The target was an Hcp family type VI secretion system effector from Erwinia.

Target sequence: MSTDIFLKIDGVTGESRDARHQGWIQIESFSWGATQPSGMETGSGGGSGKVIYRDLTVNAFIDKATSGLVRYVSNGKHINSVQLSSCKAGGEQLEFFRITLKQVMVTDVIFNGASEQDLFGVTYCFRAAEVSNHYFEQTQEGSRGAEFSSGWNIKENREI

Starting binder: SKERQELINRQLEALALVSIEMFKASGSDDPVAVYDAFLQLLKNFFKGSGSPVQKAVIEKLERLKELRRKKGIKSAEDAYEAYREFMQ

Co-folded model of the target and the binder:
């Protein structure tokens, strides 16, 4: 009934024991999006407006991946690929949404506390040169249906 | 329970390793001081409201800090070795 969210970071191992996401990082929630400035709202001309892709922000519990992310945020080195996978919870655990980031910088590692949580929390933020996403429909039978995707080369400001 | 203890150990490991990465990034020549500052930050997040798991992790981090201080660690390698000894 709930959604399971997993994050794969090249070169960094998490603690997931999920059969299809072994070694991934379990993610509690995420936010991601894009904004196109407009001349009527922001003062920018339409032909000169550049899309702004927001950092991928994920909330997780601290795990063995966290020290690796602290290292990356400290040294500023790029990660080749980061992938977020949202799956419907249950026996089949069918993926319905995927975000893939390429040439990624870790911009933030933020430790959080919350009284209703048993574990220490952390927020990671990622900025990328390239982003793509996939949405997978579910059939009436509950299996994978049609796929829809888009991609953007943020650094070069062009569709991919 | 075994499940609770596994959670505590995993959180402790993660935070102990974070402390070492913070020292490596800090430019400091005193790893125990960096570790103590991180531990105080964590304690401030949960003062008066921490869960039993969080409180147990904090207690173990306090004991690890004491071991690191007693050993007079000066390097990230020393801090990691103290952590390994602590987890035995």
């Amino acid at each position: 009934m709930s959604t399971d969210i997993f994050l794969k970071i090249d070169g960094v191992t998490g603690e997931s024991r999920d059969a299809r996401h072994q070694g991934w990082i379990q993610i509690e929630s995420f936010s991601w999006g894009a904004t196109q400035p407009s001349g009527m709202e922001t003062g920018s001309g339409g032909g000169s407006g550049k899309v702004i892709y927001r950092d991928l922000t994920v909330n997780a519990f601290i795990d063995k991946a966290t020290s690796g992310l602290v290292r990356y945020v400290s040294n500023g080195k790029h990660i080749n690929s980061v992938q977020l996978s949202s799956c419907k919870a249950g026996g089949e655990q069918l993926e319905f949404f995927r975000i893939t980031l390429k040439q990624v910088m870790v911009t933030d590692v933020i430790f959080n506390g919350a009284s209703e949580q048993d574990l220490f929390g952390v927020t990671y933020c990622f900025r990328a040169a390239e982003v793509s996403n996939h949405y997978f429909e579910q059939t009436q039978e509950g299996s994978r249906g049609a796929e829809f995707s888009s991609g953007w080369n943020i650094k070069e400001n062009r569709e991919i | 329970s075994k499940e609770r203890q596994e959670l505590i150990n995993r959180q402790l490991e993660a935070l102990a390793l974070v402390s070492i990465e913070m020292f490596k990034a800090s430019g400091s020549d005193d790893p125990v001081a960096v570790y103590d500052a991180f531990l105080q930050l964590l304690k401030n997040f949960f003062k008066g409201s921490g869960s039993p798991v969080q409180k147990a992790v904090i207690e173990k981090l306090e004991r690890l800090k004491e071991l690191r201080r007693k050993k007079g660690i000066k390097s990230a390698e020393d801090a990691y070795e103290a952590y390994r000894e602590f987890m035995q």

All structures and effects on binding described here were computed, not measured.

With R10K+A14Y in place, predicted binding rose. Binder Lys10 lacked the salt bridge from Arg10 to target Glu15, but Tyr14, also in helix 1, hydrogen-bonded to that glutamate and extended the alanine's contacts with target Ile62 and Asp63 to Lys64. The ring plausibly covered this loop surface better, although neither replacement was tested alone. This mutant became the parent.

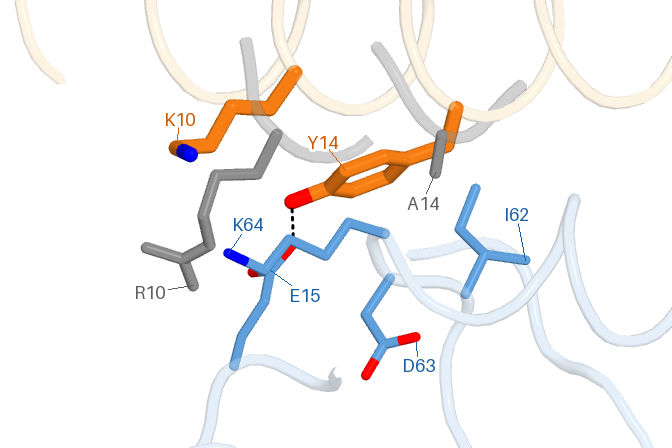
R10K+A14Y near target Glu15, Ile62, Asp63 and Lys64, with old side chains gray, new ones orange and target residues blue. In every panel, a dashed line is a polar contact in that particular model; a bond that most other predictions lack is treated as absent in the text.

For F46Y+V53I, computed binding stayed put. Tyr46 in binder helix 2 still lay against target Gly113 and Phe120 and added a hydrogen bond to the Asn112 backbone, while Ile53 in helix 3 met target Asp118 as valine had. The parent was retained.

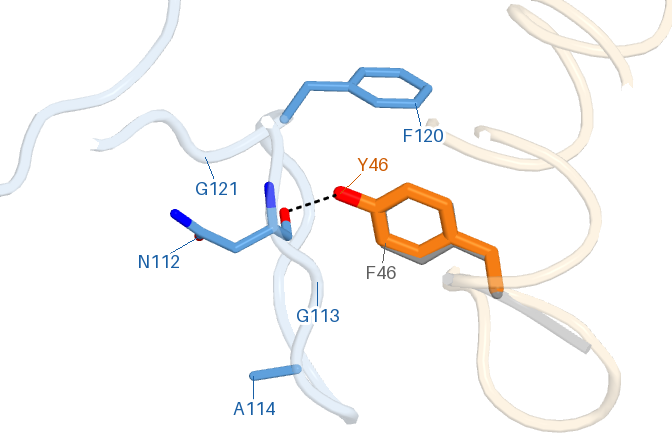
F46Y near target Asn112, Gly113 and Phe120.

Q11A+Y14L+E21R+L41M appeared to leave predicted affinity far lower. The complex could not be modelled reliably. In the parent, Gln11 had hydrogen-bonded to the target backbone at Asp118 and Phe120, Tyr14 had bonded to target Glu15, and Glu21 had paired with target Arg71; Leu41 made no stable contact. Lost polar bonds and charge repulsion were possible but inseparable causes.

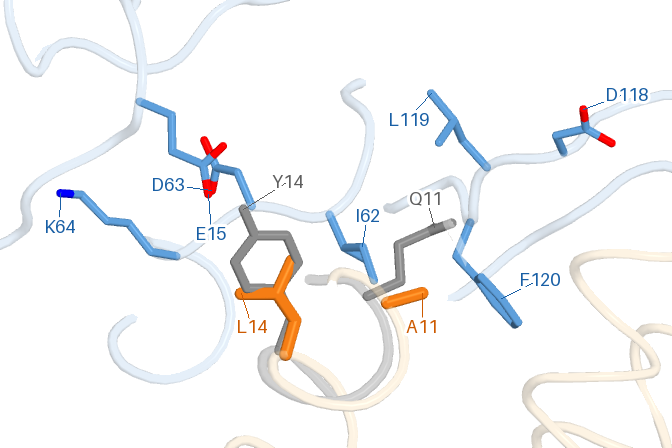
Q11A+Y14L near target Glu15, Ile62, Asp118 and Phe120.

Y14L+F46E+V53A+Q54L amounted to a large downgrade in modelled binding. Binder Leu14 stayed against target Ile62, Asp63 and Lys64 but lost Glu15. The other replacements gave up contacts with target Gly113, Asp118 and Phe120, including the hydrogen bonds from binder Gln54 to the target backbone. New salt bridges from binder Arg4 and Lys10 evidently did not compensate.

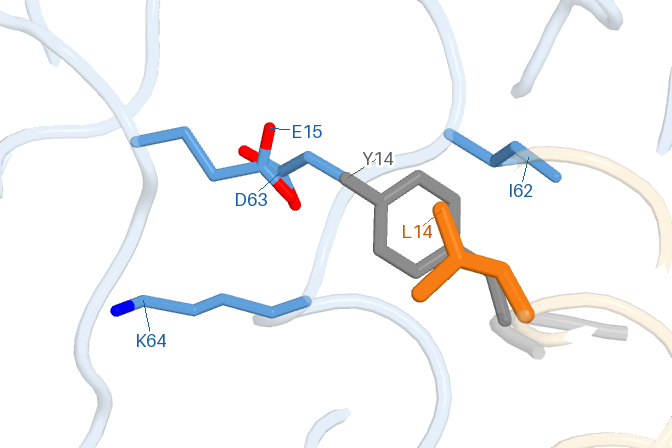
Y14L near target Glu15, Ile62, Asp63 and Lys64.

With Y14N alone, predicted binding fell. Binder Asn14 still hydrogen-bonded to target Glu15 and touched Asp63, but no longer reached Ile62 or Lys64. This suggested that the ring's packing mattered beyond the hydrogen bond.

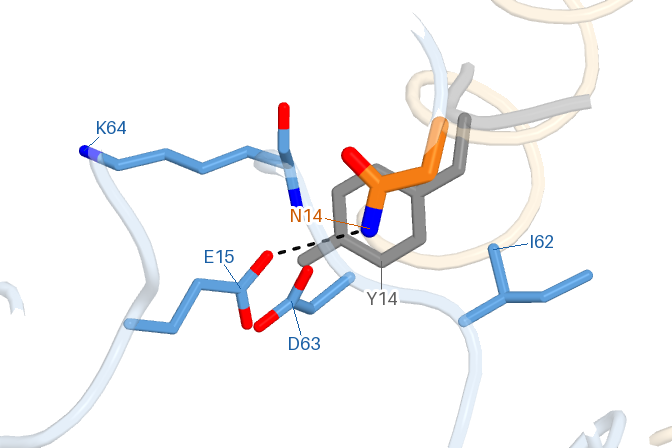
Y14N near target Glu15, Ile62, Asp63 and Lys64.

For F45L, computed binding went up. Leu45 in binder helix 2 kept the contact with target Phe111 and added Asn112. The smaller, branched side chain may have fitted this strand better than a flat ring. The mutant became the parent.

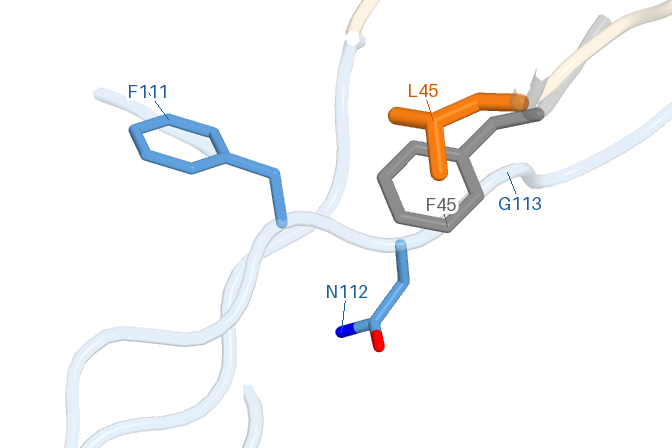
F45L near target Phe111, Asn112 and Gly113.

L7Y+Q11L+E21K+F46Y seemed to leave expected affinity much lower. No dependable placement on the target emerged. Binder Leu7 had rested against target Asp118 and Leu119, where tyrosine might have been crowded. Binder Leu11 could not reproduce the glutamine's hydrogen bonds, and Lys21 reversed the charge facing target Arg71. No single cause was isolated.

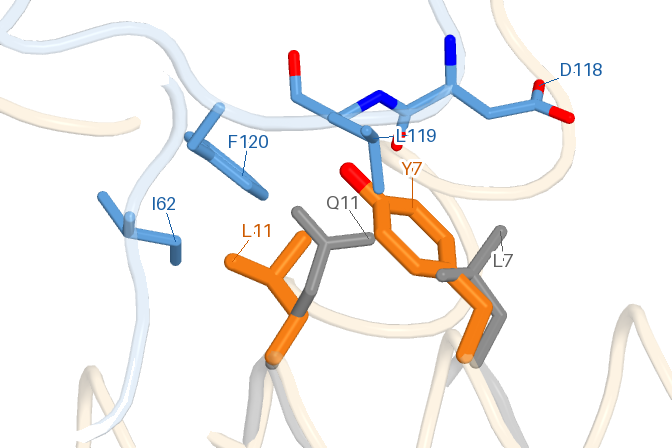
L7Y+Q11L laid onto the parent's pose, near target Ile62, Asp118, Leu119 and Phe120.

L42P represented a downgrade in predicted binding. Binder Pro42 touched target Phe120 as leucine had, although binder Gln11 lost contact with target Ile62. Proline lacks the backbone amide hydrogen that a helix needs and may have distorted helix 2.

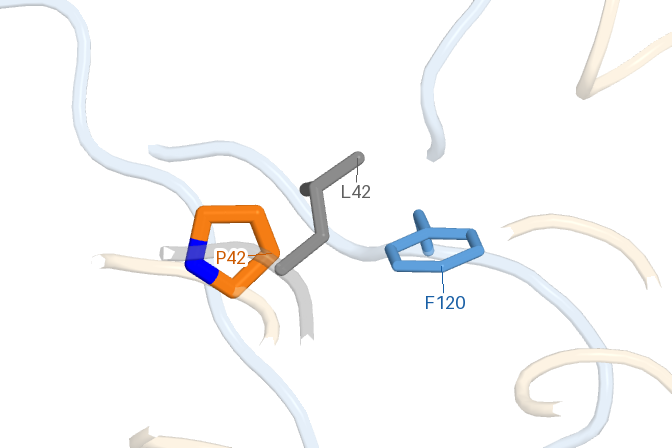
L42P near target Phe120.

With M22L+F46Y+G50K+I73V in place, modelled binding rose. Binder Leu22 settled against target Val70, which methionine had only grazed. Binder Tyr46 hydrogen-bonded to the target backbone at Asn112 and Gly121 and extended its packing to Asn112 and Ala114. In the binder's loops, Lys50 brushed target Ser115 and Val73 made no stable contact; elsewhere, Gln11 lost its bonds to the target backbone. Because F46Y had brought no gain alongside V53I, the improvement could not be assigned to it alone. All four replacements were carried forward.

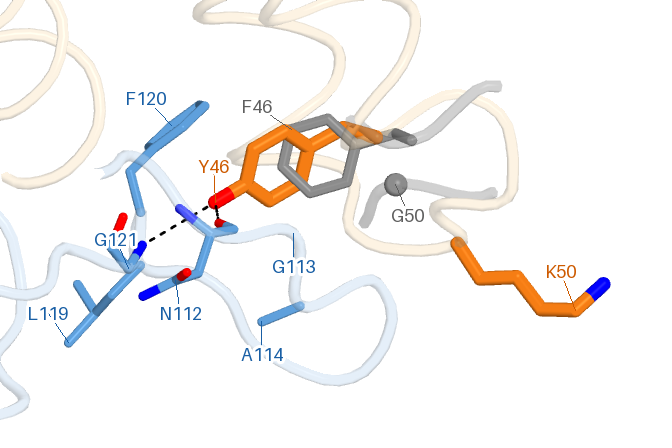
F46Y+G50K near target Asn112, Ala114, Phe120 and Gly121.

For Q11H+V57L, computed binding went down sharply. Binder position 11 exchanged contact with target Phe120 for Leu119. Binder Leu57 still met Phe120, but neighboring Ile58 no longer did. Either larger side chain could have disturbed the fit around this target ring.

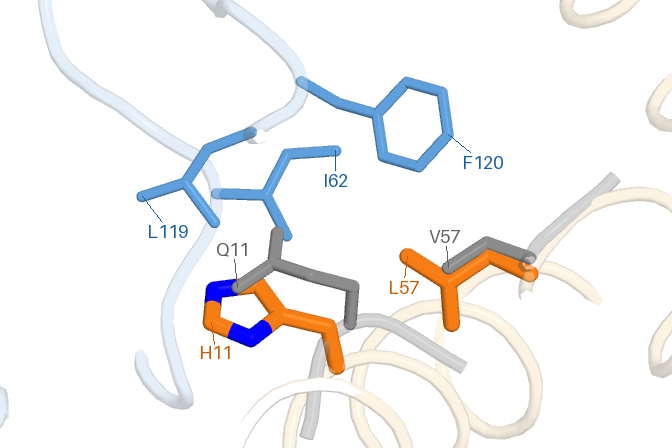
Q11H+V57L near target Ile62, Leu119 and Phe120.

L17E+A25G appeared to leave predicted affinity about where it was. Before and after replacement, these helix 1 positions only skimmed target Ser67 and Ser74, respectively, consistent with a peripheral role. The parent was kept.

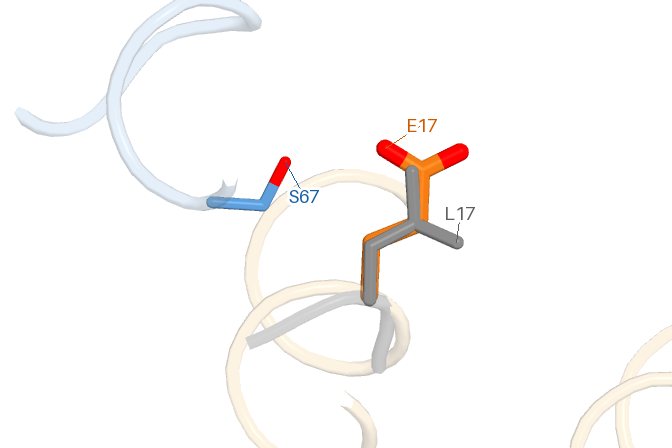
L17E near target Ser67.

V18S+F38M+S49H+V53N was a severe downgrade in expected binding. The resulting complex was too uncertain to interpret. In the parent, Val18 had nestled among target Thr66, Ser67, Val70 and Phe111, a largely nonpolar site that serine would probably fill poorly. Binder Phe38 had also met target Phe111, Val53 had met target Asp118, and Ser49 had grazed target Ser115, so the loss may have been shared.

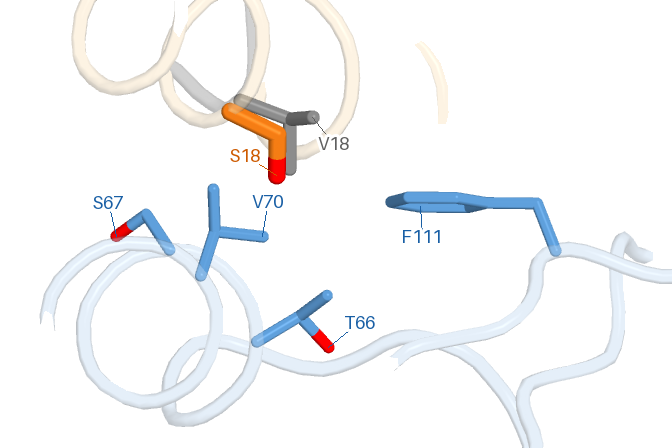
V18S near target Thr66, Ser67, Val70 and Phe111.

With L17E+G48K in place, predicted binding stayed level. Binder Glu17 remained at the fringe of target Ser67, and loop residue Lys48 gave up only a marginal contact with target Ser115. Neither replacement was adopted.

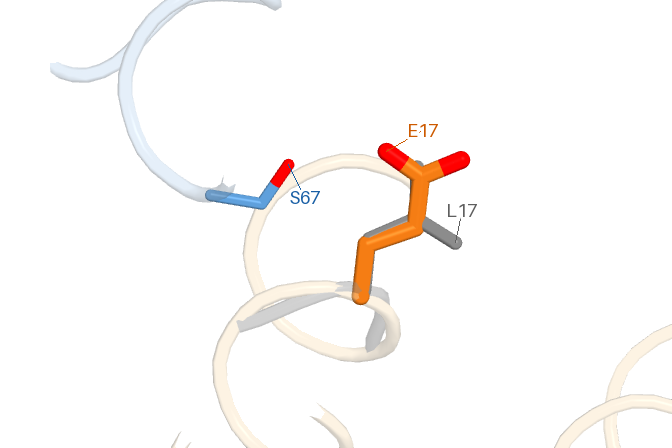
L17E beside target Ser67.

For L7Q+G48V, computed binding held steady. Binder Gln7 preserved the contact with target Leu119, and Val48 reached target Ala114. Binder Gln11 regained its hydrogen bond to target Phe120 while Tyr46 lost its bond to target Asn112, so gains and losses may have cancelled. The parent was unchanged.

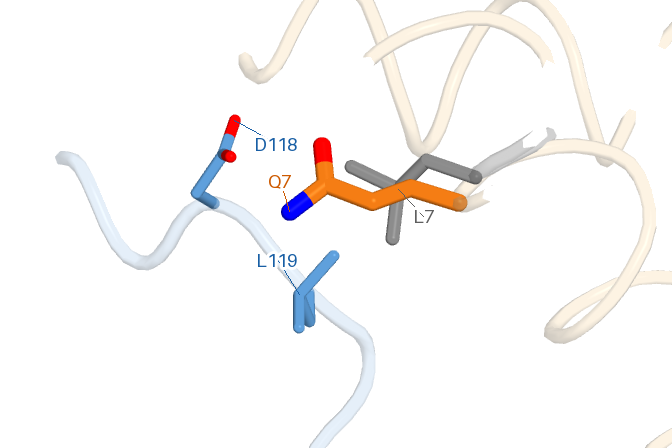
L7Q near target Asp118 and Leu119.

L17E alone seemed to leave modelled affinity where it was. Like leucine, the binder's glutamate scarcely reached target Ser67, suggesting that this edge position tolerated charge without profiting from it. It was not retained.

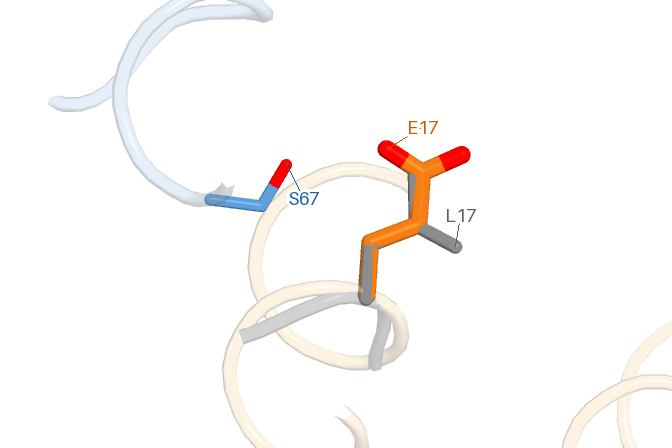
L17E alongside target Ser67.

F38Y amounted to a downgrade in predicted binding. Tyr38 in binder helix 2 still contacted target Phe111, and binder Gln11 gained a hydrogen bond to the target backbone, so the contacts did not explain the result. An unpaired hydroxyl in nonpolar surroundings was one possibility.

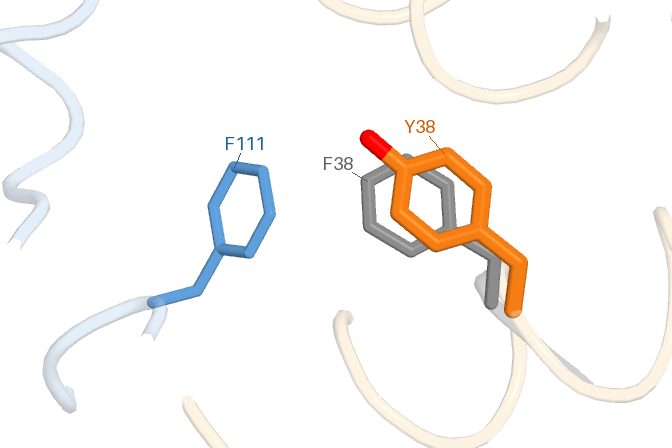
F38Y near target Phe111.

With L45Y+V53F in place, computed binding fell steeply. Binder Tyr45 kept target Phe111 but lost Asn112 and Gly113, echoing the narrower contact of the original Phe45. Binder Phe53 remained against target Asp118, though its bulk could also have contributed.

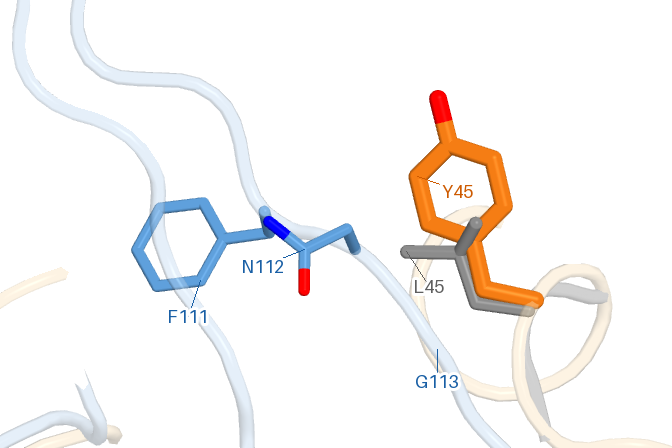
L45Y near target Phe111, Asn112 and Gly113.

For Y14S+V57L, predicted binding went down. Binder Ser14 hydrogen-bonded to the target backbone at Asp63 and Lys64 but lost Glu15 and Ile62, and binder Lys10 approached the like charge of target Arg17. Binder Leu57 kept contact with target Phe120, while binder Leu15 lost it. Removal of the ring probably contributed, as in Y14N, but V57L was never tested alone.

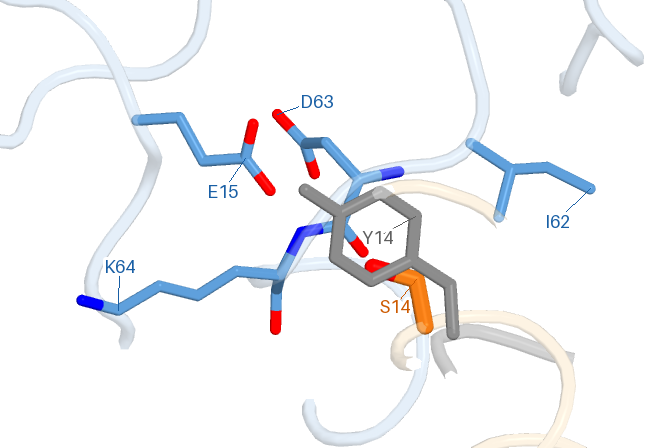
Y14S near target Glu15, Ile62, Asp63 and Lys64.

The best design carried R10K+A14Y+M22L+F45L+F46Y+G50K+I73V. It was predicted to bind far better than the starting binder, and its interface was modelled with confidence.

Final binder: SKERQELINKQLEYLALVSIELFKASGSDDPVAVYDAFLQLLKNLYKGSKSPVQKAVIEKLERLKELRRKKGVKSAEDAYEAYREFMQ

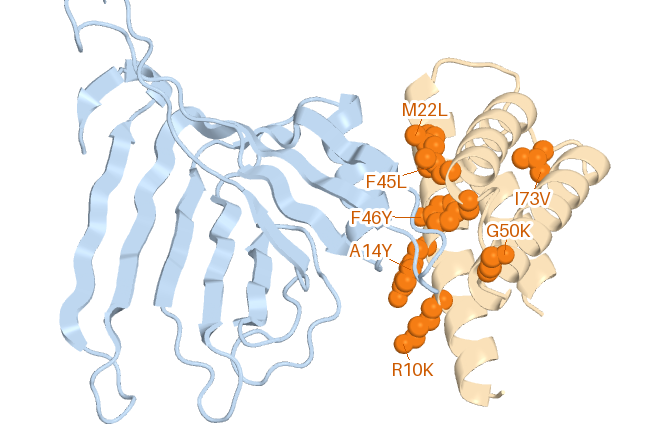
The final complex, with the target pale blue, the binder pale orange and side chains that differ from the start as orange spheres.

Overall, the predictions favored nonpolar packing around target Phe111 and Phe120, bordered by polar bonds. In binder helix 1, this meant a tyrosine at position 14 to cover target Ile62 to Lys64 and bond to Glu15, aliphatic side chains at positions 15, 18 and 22, and an acid at position 21 opposite target Arg71. Glutamine was preferred at position 11, although it was only replaced in combination. In helix 2, the favored set was Phe38 and Leu45 against target Phe111, with Tyr46 reaching the target backbone. In helix 3, Val57 and Ile58 met target Phe120 and Gln54 bonded to the adjoining loop backbone, while binder Ser51 and Val53 engaged target Asp118.

Binder positions 17, 25 and 48 tolerated the replacements tried. The predictions disfavored a small polar residue at position 14, tyrosine at 38, proline at 42 and an aromatic ring at 45. On the weaker evidence of combined replacements, they also argued against serine at 18, a positive charge at 21 and loss of the contacts made by positions 46 and 54.